# Tuning an antibody Fv against an HTH IS408-type protein

The target is an HTH IS408-type domain-containing protein from Eubacteriales.

Target sequence (residues unprefixed): MVNYREILRLNSLNYTQRQIAASVHSSRNTIREVLEVAAKAGIEWPLDEAATNEVLLATFYPGWNCQ

Starting Fv (heavy chain H: and light chain L:, each numbered sequentially): VH: QVQLPESGPRLVKPSETLSLTCSVSGESIKKPSVIWTWIRQHPGKGLEWIGNIYYVGIKNYSPSLKTRLTISIDTSKNQFYLRLNSATAADTAVYYCARAEEVYDPETGQPVTRVVWGQGTTVTVSS VL: DIVMTQSPLSLPVTPGEPASISCRSSQSLVLFRGDTWLDWYLQKPGQSPQLLIYLVSNRASGVPDRFSGSGSGTYFTLKISRVEAEDVGVYYCMQSYIFRHTFGQGTKVEIK

All structures and binding effects here are computed predictions rather than measurements.

## Round 1: H:S33R

H:S33, in CDR-H1, rests against the target's loop residue P62. Against the target, the H:S33R form is predicted to perform worse than the starting design, which remains the incumbent.

Arginine keeps P62, reaches Y61 and hydrogen-bonds to the T59 backbone, but H:Y104 loses W64. Accommodating the long side chain may cost more than its new contacts repay.

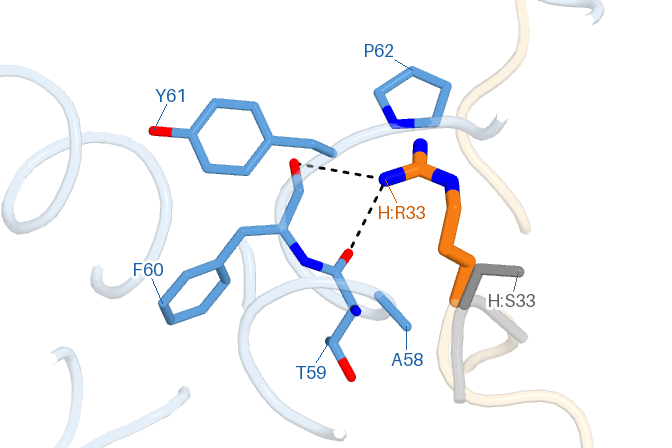
H:S33R beside target residues A58 to P62, with the old side chain gray, the new one orange and the target's residues blue. Each close-up shows one of several predicted models, with close polar atoms joined by dashes; only those that persist from model to model count as bonds in the text.

## Round 2: L:W37L

L:W37, in CDR-L1, lies against K40 on a target helix. Modelled in complex with the target, the leucine variant is seemingly a weaker binder.

Leucine makes no lasting target contact. The broad indole probably covers the hydrocarbon stem of K40 in a way leucine cannot.

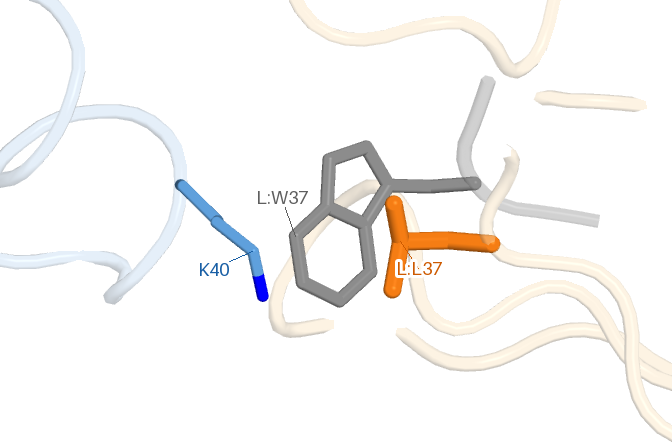
L:W37L with target residue K40.

## Round 3: H:E102L

H:E102, in CDR-H3, forms a salt bridge with K40 and touches W64. The predicted effect of H:E102L is that binding gets weaker.

Leucine only grazes P62, although L:R33 picks up W64. Depriving K40 of its charge partner is the likely cost.

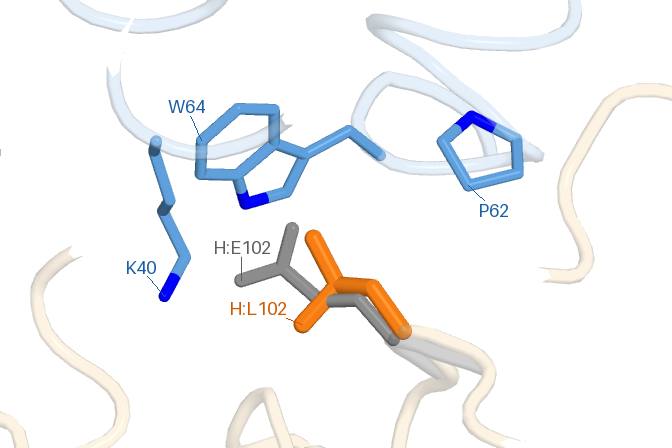
H:E102L with target residues K40, P62 and W64.

## Round 4: H:P32L

H:P32, in CDR-H1, sits against A58, and its backbone hydrogen-bonds to T59. Modelling suggests that H:P32L may render the binder far less potent than the incumbent.

Leucine touches V55 and A58, but the hydrogen bond disappears and H:V56 loses A50. Proline's rigidity plausibly holds the loop in its binding shape.

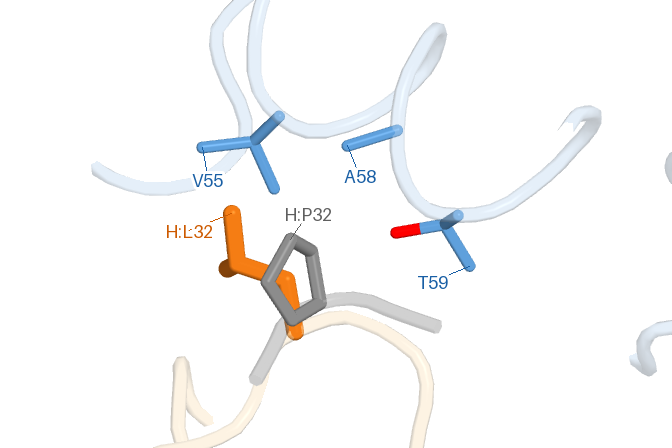
H:P32L with target residues V55, A58 and T59.

## Round 5: L:Y97L

L:Y97, in CDR-L3, only brushes K40. Once L:Y97L is made, the binder is expected to grip the target more loosely than the incumbent does.

Leucine brushes K40 too, and L:F32 gains N29. These contacts do not explain the loss.

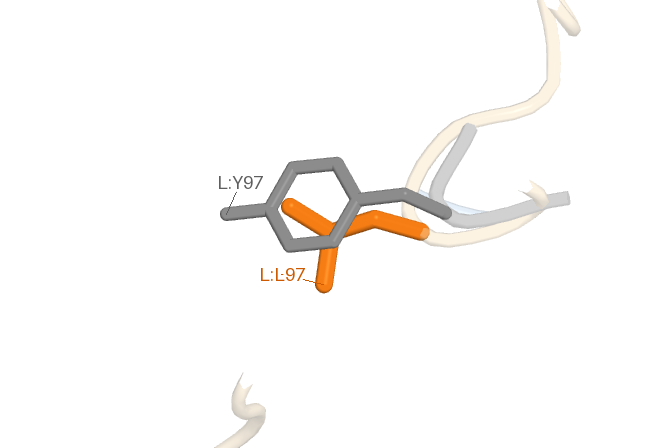
L:Y97L, with no target residue close enough to draw.

## Round 6: L:L31F

L:L31, in CDR-L1, leans on K40. The L:L31F form is predicted to perform better against the target, and it becomes the incumbent.

Phenylalanine contacts both E36 and K40, about one helical turn apart. Elsewhere, H:V56 gains A51 and L:R33 loses its salt bridge with E33. The larger ring probably helps by covering more of the helix face.

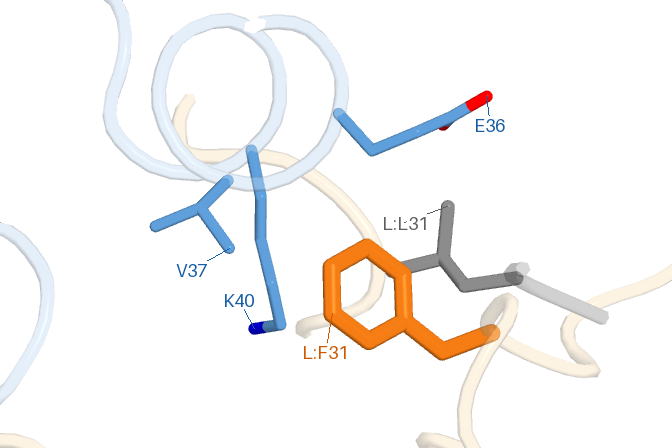
L:L31F with target residues E36, V37 and K40.

## Round 7: H:V56Q

H:V56, in CDR-H2, nestles against the target's loop residues A50 and A51. The modelled glutamine variant appears to be a far weaker binder than the incumbent.

Glutamine leaves both alanines for V55, and new hydrogen bonds from L:F32 and L:Y97 to E36 do not compensate. The small nonpolar patch seems to suit a compact hydrophobic side chain.

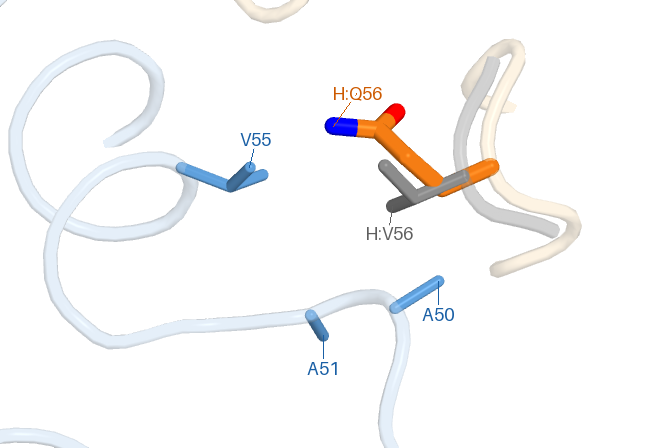
H:V56Q with target residues A50, A51 and V55.

## Round 8: H:Y54N

H:Y54, in CDR-H2, hydrogen-bonds to the A41 backbone and packs against I43 and T59. The computed effect of H:Y54N is that binding gets much weaker.

Asparagine holds no stable contact and H:V56 loses A51, although L:F32 and L:Y97 again gain hydrogen bonds to E36. Asparagine can donate a hydrogen bond, but presumably lacks tyrosine's reach and packing surface.

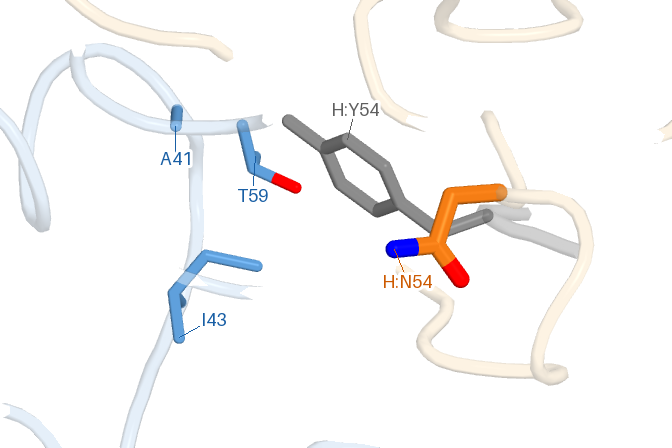
H:Y54N with target residues A41, I43 and T59.

## Round 9: H:Y54E

The same tyrosine, engaging A41, I43 and T59, now becomes glutamate. By prediction, this mutation may leave the binder far less potent than the incumbent.

The variant cannot be placed reliably on the target, so its contacts are unknown. Loss of the long aromatic side chain could account for both results at this position.

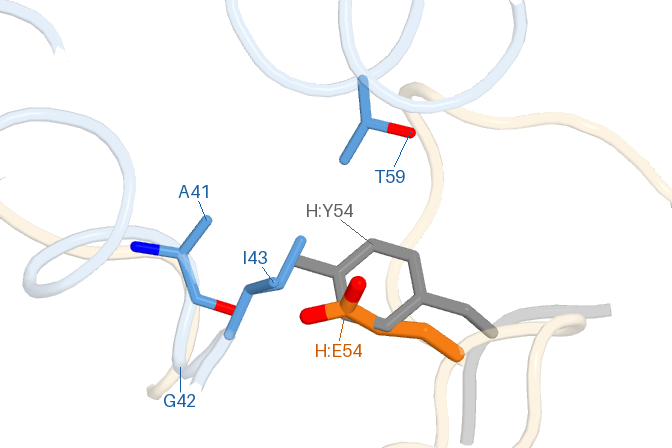
H:Y54E laid onto the incumbent's pose, with target residues A41, G42, I43 and T59.

## Round 10: L:F99L

L:F99, in CDR-L3, touches K40, A41 and G42 and shares a backbone-to-backbone hydrogen bond with K40. With leucine here, the binder is expected to grip about as tightly as the incumbent, which stays.

Leucine retains the hydrogen bond and the packing against A41 and G42. A main-chain bond needs no ring, which may explain the tolerance.

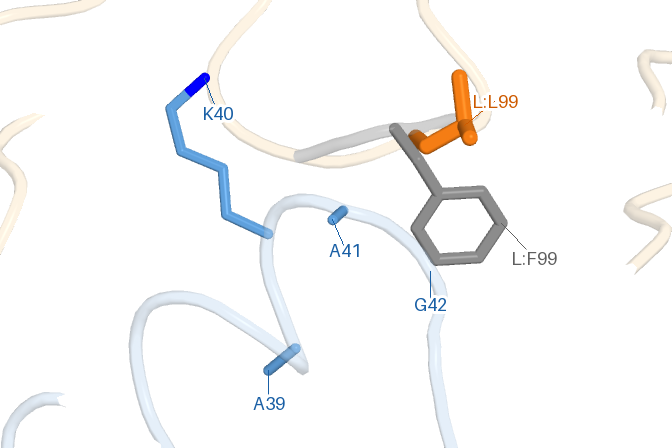
L:F99L with target residues A39 to G42.

## Round 11: L:R33Q

L:R33, in CDR-L1, has only a glancing contact with W64 in the incumbent. The L:R33Q form is predicted to perform on a par with that design and is not kept.

Glutamine hydrogen-bonds to E33. Since arginine's salt bridge is already gone, its charge probably contributes little.

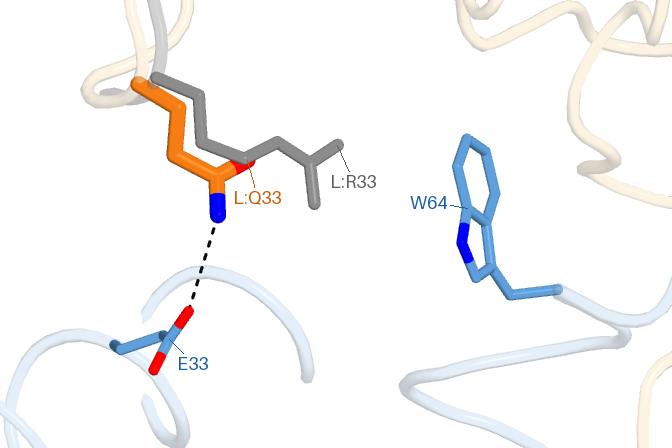
L:R33Q with target residues E33 and W64.

## Round 12: H:Y104Q

H:Y104, in CDR-H3, rests on the target's loop residue W64. Modelled in complex, the glutamine variant seems no different as a binder, and the incumbent stands.

Glutamine hydrogen-bonds to W64, apparently a fair exchange for the aromatic packing.

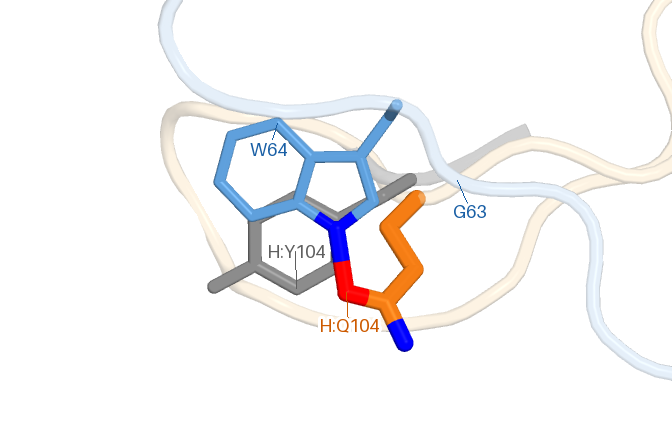
H:Y104Q with target residues G63 and W64.

## Round 13: H:S33E

H:S33, still against P62, now becomes glutamate. The expected effect is weaker binding than the incumbent's.

Glutamate merely skims A58, T59, P62 and N65. With both charges faring poorly here, size is a likelier cause than the sign of the charge.

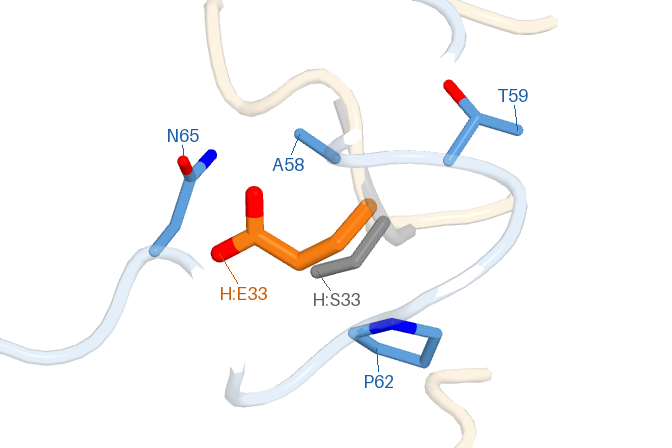
H:S33E with target residues A58, T59, P62 and N65.

## Round 14: H:S33I

Isoleucine next replaces the serine beside P62. The modelling indicates that H:S33I may render the binder much less potent than the incumbent.

Isoleucine settles on A58, while H:P32 loses both A58 and its hydrogen bond to T59, and H:V56 loses A51. New light-chain hydrogen bonds to E36 and A39 do not make up for this. The branched side chain appears to displace its proline neighbour.

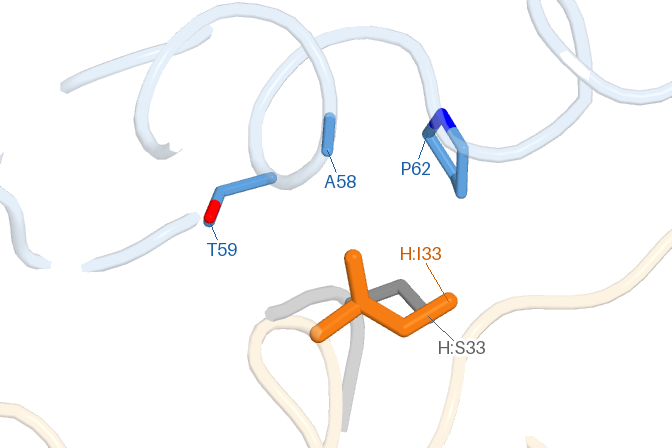
H:S33I with target residues A58, T59 and P62.

## Round 15: H:R114T

H:R114, in CDR-H3, has no persistent contact with the target. Once H:R114T is made, the binder is predicted to grip more tightly, so the mutation joins L:L31F in the incumbent.

Threonine also stays off the target. However, H:V103 gains P62, H:Y104 gains Y61 and H:N60 hydrogen-bonds to the A41 backbone. Packing is lost between H:V56 and A51, L:F32 and E36, and L:F99 and A41. The benefit is probably indirect, perhaps through a change in how CDR-H3 sits.

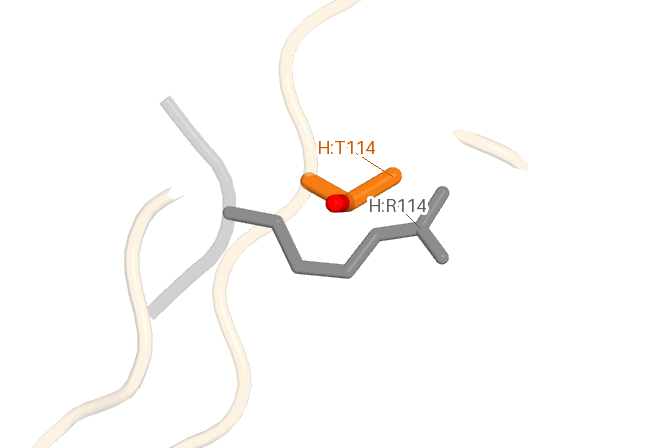
H:R114T, with no target residue near enough to show.

## Round 16: L:F32L

L:F32, in CDR-L1, lies along N29, R32 and E33, and its backbone hydrogen-bonds to E36. The L:F32L form is predicted to perform worse than the incumbent.

Leucine packs against E33 and E36. H:E102 loses its salt bridge with K40, L:S96 loses a hydrogen bond to that lysine, and H:Y104 loses Y61. New contacts to K40 and A51 do not offset these losses. The ring may help seat the whole Fv on the helix.

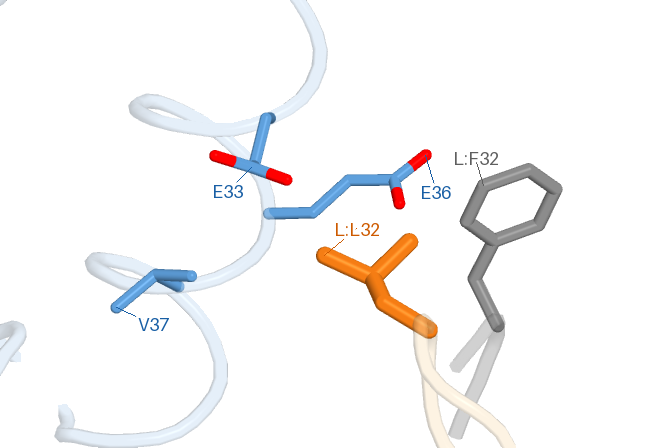
L:F32L, with the old binder laid onto the new pose, beside target residues E33, E36 and V37.

## Round 17: H:S33N

H:S33, touching P62, becomes asparagine. In the modelled complex, this variant is seemingly a far weaker binder than the incumbent.

Asparagine still touches P62, so the contacts do not explain the drop. All four replacements are larger than serine, which suggests limited room, although the penalty does not track size.

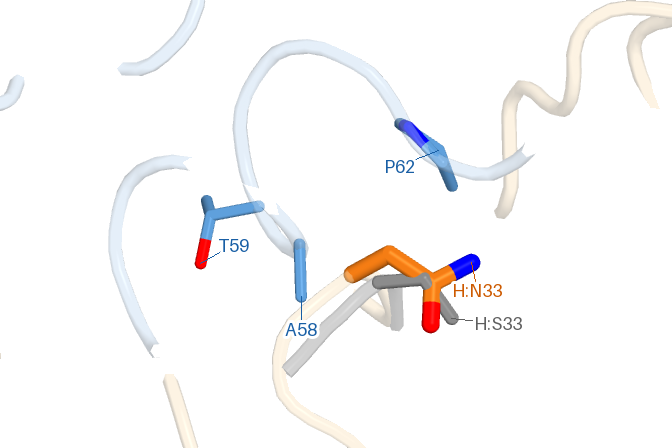
H:S33N with target residues A58, T59 and P62.

## The final design and what the target wants

The best design carries L:L31F+H:R114T. It is predicted to bind far better than the starting Fv, with a confidently modelled interface.

Final sequence: VH: QVQLPESGPRLVKPSETLSLTCSVSGESIKKPSVIWTWIRQHPGKGLEWIGNIYYVGIKNYSPSLKTRLTISIDTSKNQFYLRLNSATAADTAVYYCARAEEVYDPETGQPVTTVVWGQGTTVTVSS VL: DIVMTQSPLSLPVTPGEPASISCRSSQSLVFFRGDTWLDWYLQKPGQSPQLLIYLVSNRASGVPDRFSGSGSGTYFTLKISRVEAEDVGVYYCMQSYIFRHTFGQGTKVEIK

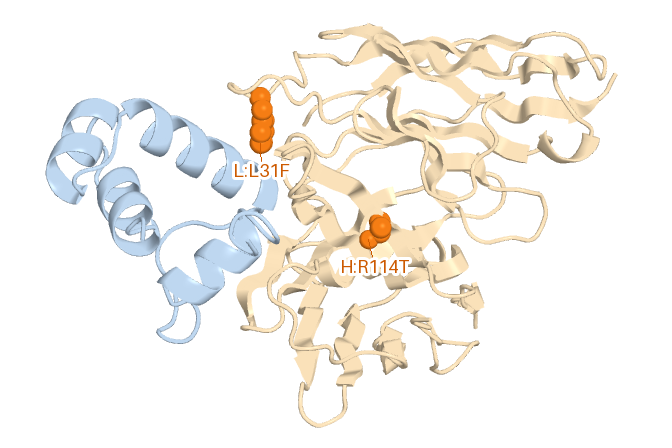
The final complex, with the target pale blue, the binder pale orange and the side chains of L:L31F+H:R114T as orange spheres.

The predictions favor a binder that surrounds K40, with an acid at H:E102, a broad ring at L:W37 and hydrogen bonds from L:S96 and the L:F99 backbone. Along the same helix, they prefer phenylalanine to leucine at both L:F31 and L:F32.

On the heavy chain, they favor H:Y54 spanning A41, I43 and T59, a rigid H:P32 and a small H:S33. Compact, nonpolar H:V56 is preferred to glutamine, even though its alanine contacts are absent from the final model. Residues with little or no target contact also matter: H:T114 is favored over arginine, and L:Y97 over leucine.

L:F99L, L:R33Q and H:Y104Q each appear tolerated, though none is tested alongside H:R114T. The changes to avoid, by these predictions, are enlarging H:S33, replacing H:P32, removing the charge partner of K40, and giving up the rings of H:Y54, L:F32 or L:W37.